# An antibody against a DUF1579 protein: nonpolar strands and loops with scattered charge

A surface rich in alanine, proline and aliphatic side chains offers an antibody few hydrogen bonds. Nonpolar groups must be covered closely, while the scattered charged and polar groups must find partners or keep their water. That was the problem posed by this site on a bacterial DUF1579 domain-containing protein. All the structures here were computed rather than measured, as was every verdict on whether an edit strengthened, weakened or maintained binding.

Target: MALIAPAFASGSAAATASPAPPAEAAKPAARPTQGRPDPVAMMAAQKQAIAPLAFMDGEWRGTASTTLPDGSKHVLTQTERVGSFLDGSVKVIEGRGYEADGRVGFNALGIVYFDNARKALRFQAHAMGNSGEYSFKQTADGFVWEIPAGPMTIRYTATIKGGEWHEVGDRVIPGAPDVRFFEMNLKRIGDSSWPAADAVAQE

Starting Fv: VH: QVQLVQSGAEVKKPGASVKVSCKASGYNFLSYTSVWVRQAPGQGLEWMGDLTLYNGRTFYSENFKGRVTMTRDTSTSTVYMELSSLRSEDTAVYYCARFDFLKRIIDHWGQGTLVTVSS VL: DIQMTQSPSSLSASVGDRVTITCQASQDIGVYLSWYQQKPGKAPKLLIYYAKFLADGVPSRFSGSGSGQDYTLTISSLQPEDFATYYCLQTQITPYTFGQGTKLEIK

Co-folded model of the target and the binder:
């Protein structure tokens, strides 16, 4: 997954906006007639929403390219590690981008989860000292996730099939052509080692 | 309450250097680009260059390339602009500004620092 | 480099007038044009970004339009506090460039 920070690492208009207006709250509650959600049903809904994202699982390596303000491109060696936590209730992604000299120029953690109140997938991301929560939608061959920034939206569109992860980032402004600024091409290099640690034993 | 607070006015002789500081507060310093813009008396605004704060990457205007250096101190959320080999035509107000690279706009400005170059 | 040419260089108008300031780019800059207001002795203030969107706290009498190479800032009913110099800025590609400015004087 192209997490927000490849754009940070390159100095382009990157993903950490000023805080968006607060994420849409759950609609103003009409109080439920019963007062308590069923935890078993909510956990099942989470697992059901996350299970179709299994195609993301694994360890991935390739390139991430970002267009700089002068029109030139900055390229990182990009890795992604993807796995599931909470018995399949959340998907966790670690992105890491390496400069040509081997220094880590980007490192990010993302969590895809199902928001029962919104009945939608969400993406929580942490990178470069910033945190945000964004929309996430599965598509036929991948996903789309978006960062709002006033009337502009940064849209990342991923296609994952045949062991290849292609992801692009566009600046989307109503009434203007989309502007491509980011492209990532990864190959799957193995199964995910995530979670790396076994559960803490009962005894 | 985004704030950009610049160092005070300076008087310099031709051939000297000046280093203007700009301390940022009220936002995530590393998430933005610092832009420097100058304005000579009675004149328009001139972009001097920018500094991307998380990685130190700079882009300088050719008009100042070789004479301008922009640096940051991430531990104090402070950026610096140094202009060397000063001339009388470098007399201007120097602004630091916050560039939102998602929106591609300058959304906040410092108060400006008057640099006067005179013999 | 992209040159930004503003017209007029200066103008005088009366309170209540509709005022139009134009900005022309030497090449296509899409929507990456912003407008700034600067009052004497003060730092510039963002008015408009993406050619047409008002920055927070900017009165609705200000509006912007245009795309590509030709852009317009309009003040629909001029107020005394609108005496200032106005600048356009392109941020499509570095070097970022300002227009030369338009000085607006209130009669």
């Amino acid at each position: 997954m192209a997490l927000i920070a490849p754009a940070f690492a390159s100095g382009s208009a990157a993903a950490t906006a000023s805080p968006a207006p607060p994420a849409e709250a759950a609609k103003p509650a009409a109080r439920p007639t019963q007062g308590r959600p069923d935890p078993v049903a909510m956990m099942a809904a989470q697992k059901q929403a996350i299970a179709p994202l299994a195609f993301m699982d694994g360890e991935w390596r390739g390139t991430a390219s970002t267009t700089l303000p002068d029109g030139s491109k900055h390229v990182l060696t990009q890795t992604e590690r993807v796995g599931s936590f909470l018995d399949g209730s959340v998907k966790v992604i670690e992105g890491r981008g390496y400069e040509a000299d081997g220094r880590v120029g980007f490192n990010a953690l993302g969590i895809v989860y199902f928001d029962n109140a919104r009945k939608a997938l969400r993406f929580q991301a942490h990178a470069m000292g910033n945190s945000g929560e964004y929309s996430f939608k599965q598509t036929a061959d991948g996903f789309v996730w978006e960062i709002p920034a006033g009337p502009m939206t940064i849209r990342y569109t991923a296609t994952i099939k045949g062991g290849e992860w292609h992801e692009v980032g566009d600046r989307v402004i109503p009434g203007a052509p989309d502007v491509r600024f980011f492209e990532m091409n990864l190959k799957r290099i193995g199964d995910s080692s995530w979670p790396a640690a076994d559960a803490v034993a009962q005894e | 309450q985004v704030q950009l607070v610049q160092s005070g006015a300076e008087v310099k002789k031709p051939g000297a250097s000046v280093k203007v500081s700009c301390k940022a507060s009220g936002y995530n310093f590393l998430s933005y680009t610092s832009v420097w813009v100058r304005q000579a008396p009675g004149q328009g605004l001139e972009w001097m260059g920018d500094l991307t704060l998380y990685n130190g990457r700079t882009f300088y205007s050719e008009n100042f390339k070789g004479r301008v250096t922009m640096t940051r101190d991430t531990s104090t959320s402070t950026v610096y602009m140094e202009l060397s080999s000063l001339r009388s035509e470098d007399t201007a107000v120097y602004y630091c500004a916050r560039f939102d690279f998602l929106k591609r706009i300058i959304d906040h400005w410092g108060q400006g620092t008057l640099v006067t170059v005179s013999s | 480099d992209i040159q930004m040419t503003q017209s007029p260089s200066s103008l005088s108008a009366s309170v209540g007038d509709r005022v139009t300031i134009t900005c022309q780019a030497s090449q296509d800059i899409g929507v990456y044009l912003s407008w700034y207001q600067q009052k004497p002795g003060k730092a510039p203030k963002l008015l408009i970004y993406y050619a047409k969107f008002l920055a927070d706290g900017v009165p609705s009498r200000f509006s912007g339009s245009g795309s590509g190479q030709d852009y317009t800032l309009t003040i629909s009913s001029l107020q005394p506090e609108d005496f200032a110099t106005y600048y356009c800025l392109q941020t499509q590609i570095t070097p970022y460039t300002f227009g030369q400015g338009t000085k607006l004087e209130i009669k």

Numbering runs sequentially along each chain. Antibody residues carry VH or VL, and residues without a prefix belong to the target. Each variant was built on, and compared with, the best design up to that point, called the baseline.

In the starting model, CDR-H1 hydrogen-bonded to Asn130, and CDR-H2 lay against Leu68, His74 and Met128. CDR-H3 reached Ala149 and Ile154, while VL aromatics covered Pro151, Met152 and Ile173.

## CDR-H3 and the flanking aromatics

VH L102F, in CDR-H3, was predicted to bind worse and was set aside. The leucine had rested on Ala149 and Ile154. The ring kept both and added Ala13, Ala17, Ile147 and Met152, while VH Phe101 picked up Ser10 and Arg171. This wider contact did not explain the loss, although a ring can touch more residues without fitting them well.

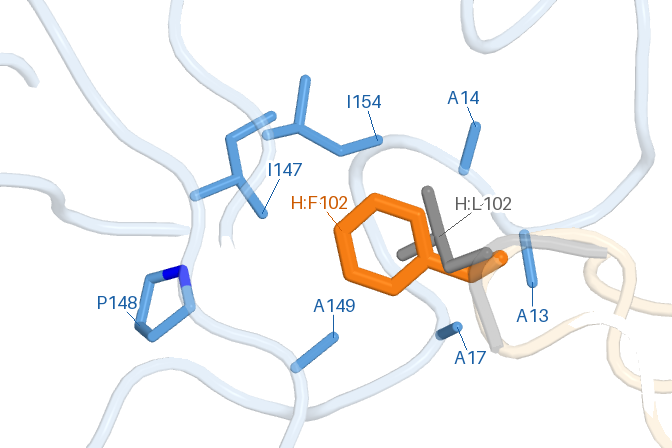
VH L102F near Ala13, Ala149 and Ile154, with the old side chain in gray, the new one in orange and target residues in blue. These views use one predicted model apiece and draw its polar contacts as dashes; only those that persist from model to model count as bonds in the text.

Combining VH F59L, VH L102F and VL Y50T sent computed binding far down. The complex could not be modelled reliably, so the new contacts were unknown. VH Phe59 in CDR-H2 had covered Leu68, Pro69 and Asp70, and VL Tyr50 in CDR-L2 had covered Pro151, Met152 and Ile173. Shrinking both rings may have weakened two separate footholds, but no single edit could be blamed.

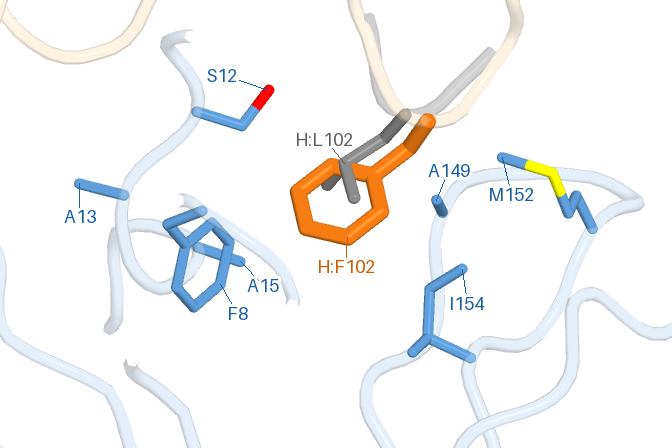
VH L102F with Phe8, Ala149, Met152 and Ile154.

VH R104K was favored by the calculation and became the baseline. The CDR-H3 arginine had sat close to Arg171, one positive charge beside another. Lysine kept that like-charge pairing but also packed against Arg171, and the backbone of VH Phe101 gained a hydrogen bond to it. The slimmer side chain probably let the loop settle closer.

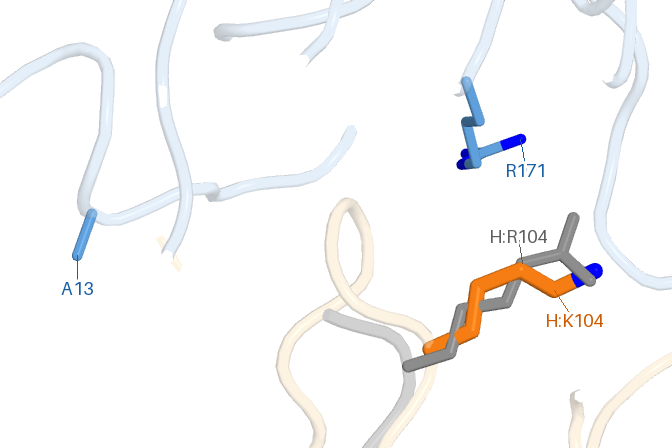
VH R104K beside Arg171 and Ala13.

## CDR-H1 and CDR-H2

The variant with VH Y32W, Y54F and R57Q was predicted to bind far more weakly. In CDR-H1, tryptophan leaned on Gly11, where tyrosine had only grazed Ser10 and Gly11. VH Phe54 still met Met128. VH Gln57, however, merely brushed Leu68, whereas the arginine had lain along Leu68 and His74 and hydrogen-bonded to the histidine. VL Val31 and VL Tyr32 also lost Ile173. Losing the arginine's reach was a plausible cause, though it was never tested alone.

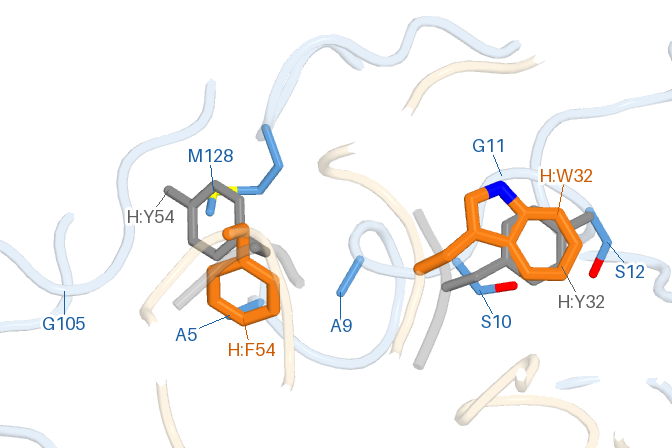
VH Y32W and Y54F with Ser10, Gly11, Gly105 and Met128.

## The CDR-H3 tip

VH L102W left computed binding about where it was, and leucine stayed. In this baseline, the leucine touched Ala7 and Ile154, and its backbone hydrogen-bonded to Arg171. Tryptophan kept Ile154 and that bond, exchanging Ala7 for Pro6, Ala9 and Phe181. The indole could apparently be accommodated, but its extra surface brought no net gain.

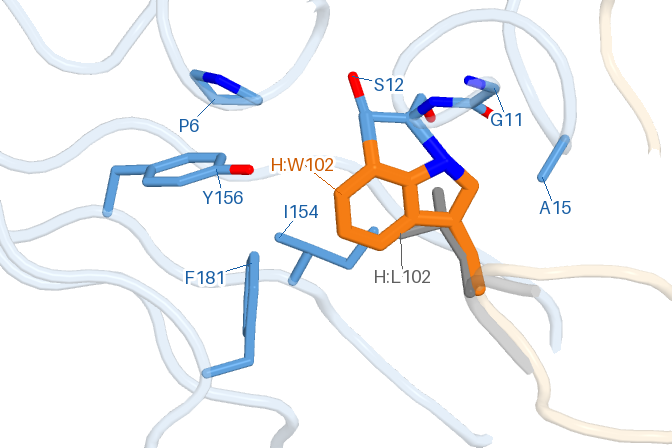
VH L102W among Pro6, Ile154, Tyr156 and Phe181.

VH L102F, now alongside VH Lys104, was predicted to bind more tightly and was carried forward. The ring kept Ile154 and the backbone bond to Arg171, and traded Ala7 for Pro6 and Phe181. Next door, VH Phe101 gained Thr66.

The same edit had been disfavored with VH Arg104, when the ring lay toward Ala149 and Met152. The lysine may have changed how the loop presented it. Reaching Phe181 was evidently not enough, since tryptophan did that too, so the fit of the smaller ring probably mattered.

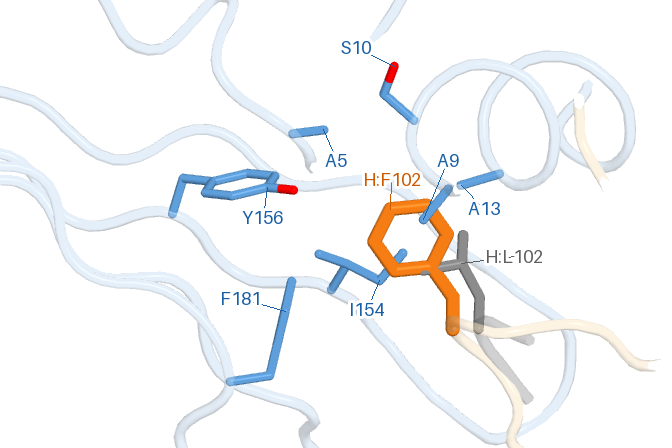
VH L102F with Ala9, Ile154, Tyr156 and Phe181.

## CDR-H2 and the Met128 edge

VH L53G made no appreciable difference to predicted binding and was not kept. Neither leucine nor glycine at this CDR-H2 position held a lasting contact with the target, consistent with a side chain outside the interface.

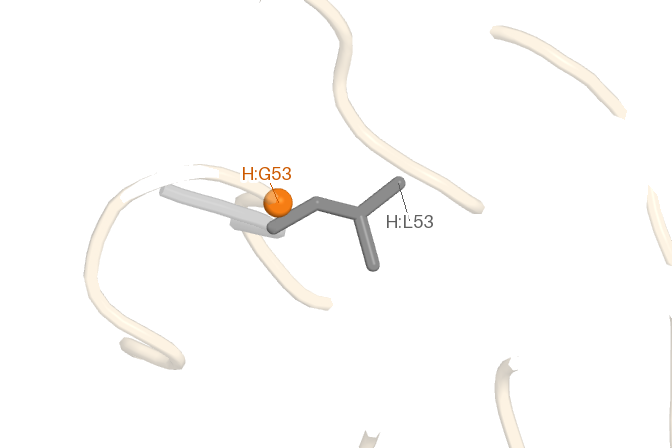
VH L53G, with no target residue near enough to be drawn.

Together, VH Y54N, VL Y32F and VL Y96R were about neutral in the calculation, so the baseline stood. VH Tyr54 had lain on Gly105 and Met128 and hydrogen-bonded to the Gly105 backbone, whereas asparagine only skimmed Ala9. In CDR-L1, VL Phe32 kept the tyrosine's Ile173 contact and added Val179. VL position 96, in CDR-L3, remained at the fringe of Pro69. Gains and losses might have cancelled.

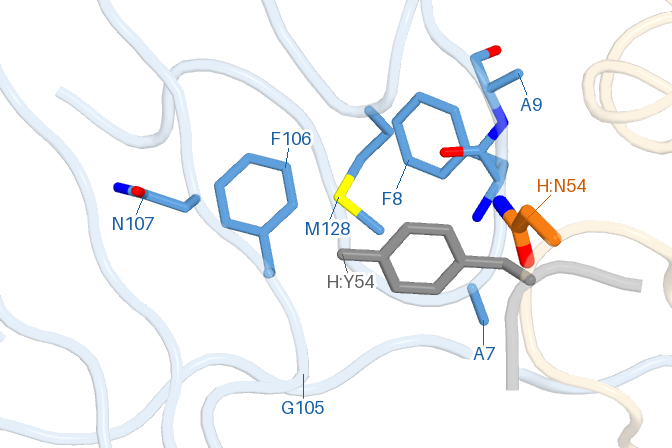
VH Y54N near Ala9, Gly105 and Met128.

VH Y54N alone was likewise expected neither to help nor to hurt, and was not adopted. The asparagine made no persistent contact, so the tyrosine's packing and hydrogen bond seemed worth less than they looked. A bond at an exposed edge often just replaces one to water.

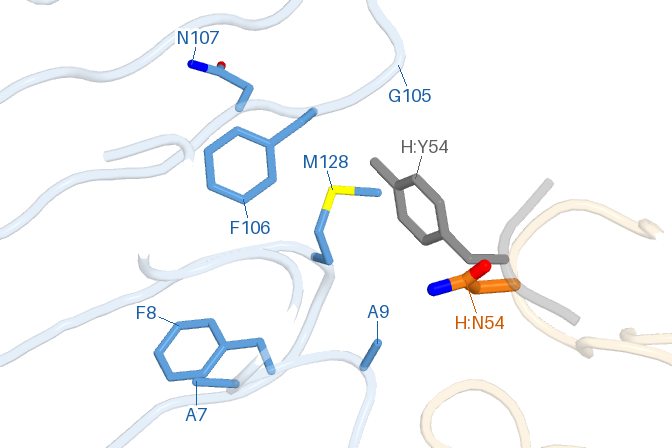
VH Y54N with Phe8, Gly105, Asn107 and Met128.

A variant carrying VH Y54L, VL F53L and VL Q92F was strongly disfavored. VH Leu54 lost Gly105 but touched Phe8 and Met128. VL Leu53, in CDR-L2, still met Pro151, and VL position 92, in CDR-L3, stayed clear of the target. Leucine may cover a proline less well than a flat ring does, but these contacts did not account for so large a drop.

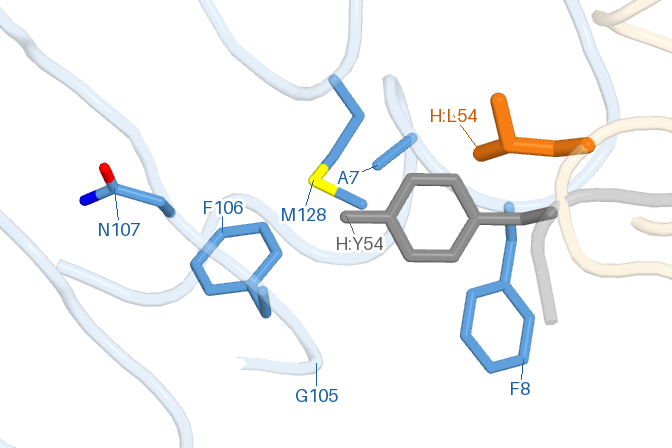
VH Y54L with Phe8, Gly105 and Met128.

With VH Y54K, computed binding fell steeply. Lysine gave up Gly105 and Met128 and found no stable partner, while VH Phe101 gained Pro69. Asparagine had shed the same contacts harmlessly, so their loss was an unlikely explanation. The added positive charge or the longer chain may instead have disturbed the docking.

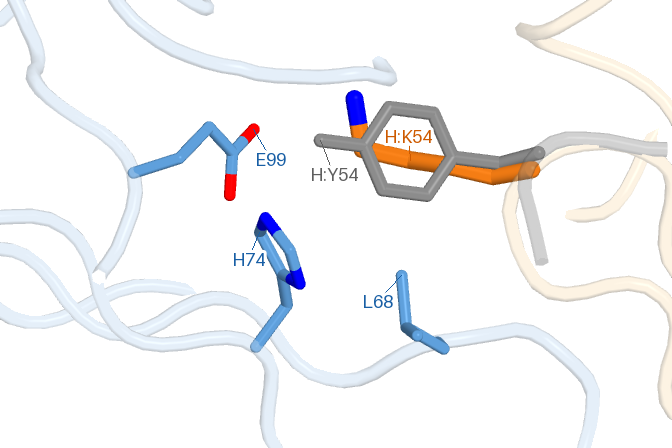
VH Y54K, with the old binder laid onto the new pose, near Leu68, His74 and Glu99.

## Across the heavy-chain loops and CDR-L1

VH S31G, Y54N and F102L together were expected to hurt badly. Glycine removed the CDR-H1 serine's hydrogen bond to Asn130, and VH Asn54 left Gly105 and Met128, just grazing Phe8. VH Leu102 touched Ala13 and Ile154 but lacked the ring's Pro6 and Phe181 contacts and the backbone bond to Arg171. VH Phe101 also lost Thr66. Since VH Y54N alone had been neutral, suspicion fell on the other edits or on the combination.

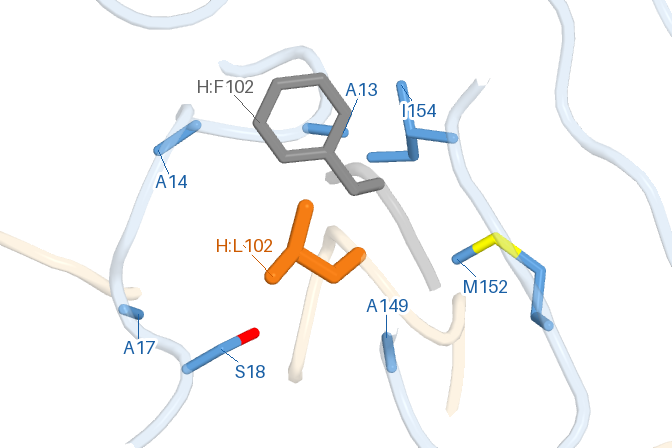
VH F102L with Ala13, Ala149, Met152 and Ile154.

The combination of VH T52N, VH Y54N and VL Y32F was predicted to bind better, and all three entered the baseline. VH position 52 had no sustained contact before or after. VH Asn54 lost Gly105 but this time rested on Met128. VL Phe32 added Arg171 and Val179 to its Ile173 contact, a largely nonpolar setting that could suit a ring without a hydroxyl.

The latter two edits had already appeared in a neutral variant with VL Y96R. VH Asn52 may have shaped CDR-H2, or that arginine may have masked a benefit, so the credit could not be assigned.

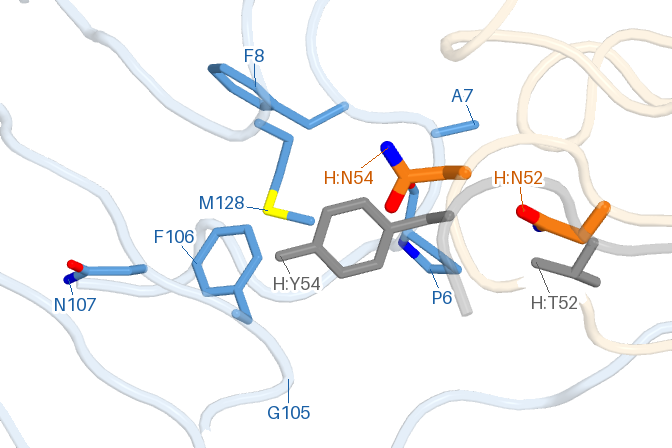
VH T52N and Y54N with Phe8, Gly105, Asn107 and Met128.

## The Ala149–Ile154 patch

VH K103R produced essentially no change in computed binding, and lysine was retained. Both CDR-H3 side chains lay on Ala149 and Met152. These nonpolar partners presumably sensed the aliphatic stem more than the charged tip.

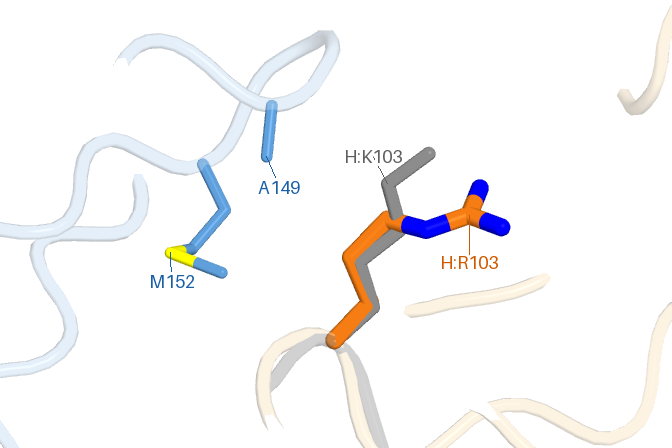
VH K103R against Ala149 and Met152.

For VL Y49F, a framework edit, the prediction was also level, and the baseline was unchanged. Either ring sat against Pro151, suggesting that the hydroxyl contributed little.

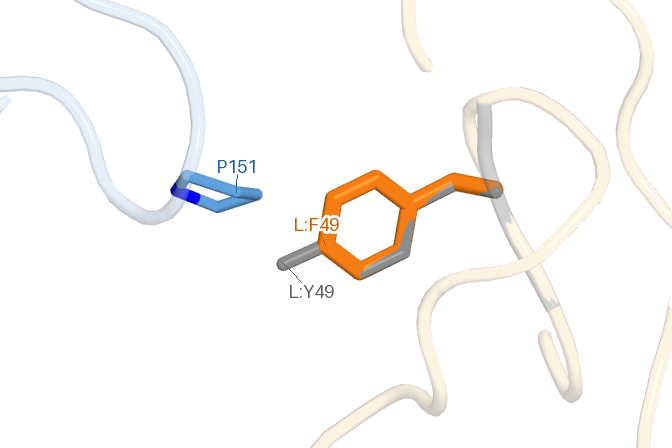
VL Y49F beside Pro151.

VH K103V was predicted to bind about as well as the baseline and was not taken up. Valine kept Ala149 and exchanged Met152 for Pro151. VL Phe53 lost Pro151, while VH Phe101 gained Pro69. The positive charge at VH position 103 thus appeared dispensable.

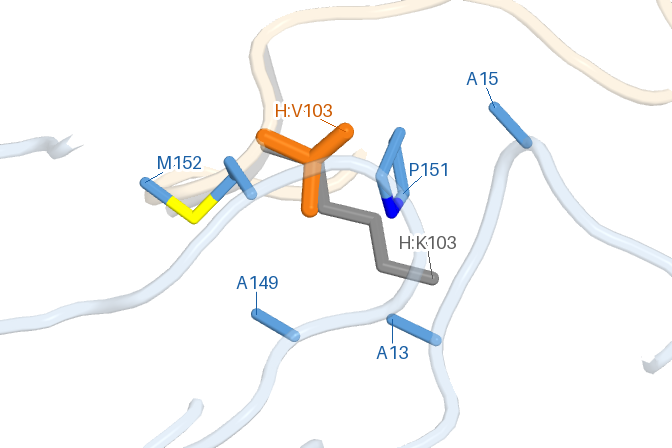
VH K103V with Ala149, Pro151 and Met152.

The reversion VH F102L was disfavored, so phenylalanine remained. Leucine kept Ala7, Ile154 and the backbone bond to Arg171, and added Ser10, but lost Ala5 and Phe181. VH Phe101 again lost Thr66, and VL Val31 lost Ala176. With the hydrogen bond intact, the cost probably lay in packing, both at the ring and around it.

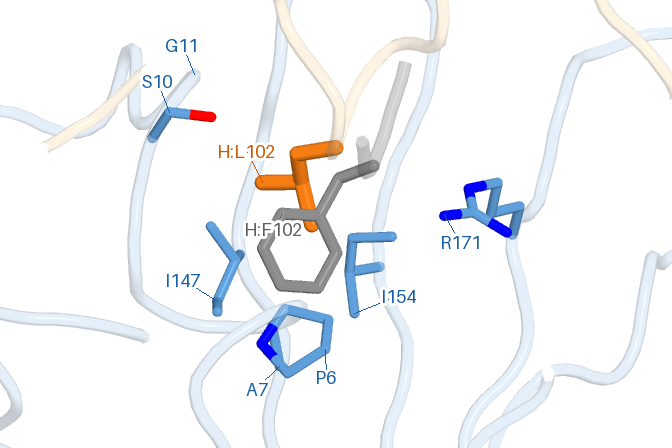
VH F102L with Ala7, Ser10, Ile154 and Arg171.

## What the target wants

The best design carried VH T52N, Y54N, L102F and R104K, with VL Y32F. It was predicted to bind far better than the start, and its interface was modelled with confidence.

Final Fv: VH: QVQLVQSGAEVKKPGASVKVSCKASGYNFLSYTSVWVRQAPGQGLEWMGDLNLNNGRTFYSENFKGRVTMTRDTSTSTVYMELSSLRSEDTAVYYCARFDFFKKIIDHWGQGTLVTVSS VL: DIQMTQSPSSLSASVGDRVTITCQASQDIGVFLSWYQQKPGKAPKLLIYYAKFLADGVPSRFSGSGSGQDYTLTISSLQPEDFATYYCLQTQITPYTFGQGTKLEIK

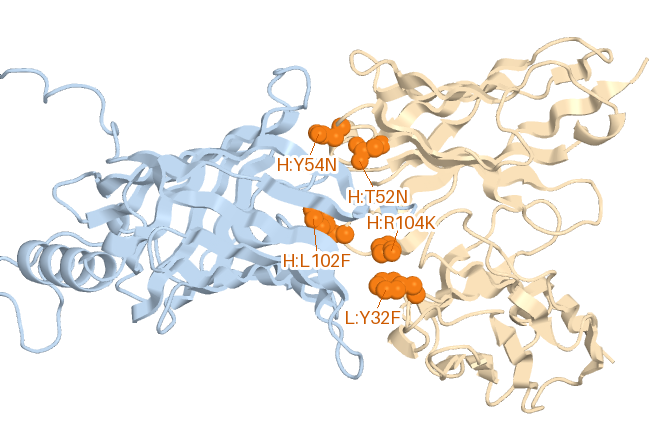
The whole final complex, with the target in pale blue, the binder in pale orange and side chains that differ from the start as orange spheres.

The clearest preferences lay in CDR-H3. The predictions favored lysine over arginine at VH 104, with the loop's backbone hydrogen-bonded to Arg171; neutral and acidic residues went untested there. Given that lysine, they favored phenylalanine at VH 102, against Ile154 and Phe181, over leucine, while tryptophan offered no gain. Contacts with the target's alanine-rich N-terminus shifted between models and deserved less trust.

Around this center, the favored design placed rings on nonpolar patches: VH Phe59 on Leu68 and Pro69, VL Phe32 on Ile173 and Val179, and VL Tyr49, Tyr50 and Phe53 on Pro151. Polar anchors came from VH Asn28 and VH Ser31 at Asn130, VH Arg57 at His74, and the VL Thr94 backbone at Pro69. Variants that trimmed VH 31, 57 or 59, or VL 50 or 53, were strongly disfavored, though always with other edits present.

The predictions allowed latitude at VH 53 and VH 103, either ring at VL 49, and tyrosine or asparagine at VH 54. They argued against lysine at VH 54, and against assuming that more contacts, or an edit's result in another background, would guarantee a gain in predicted binding.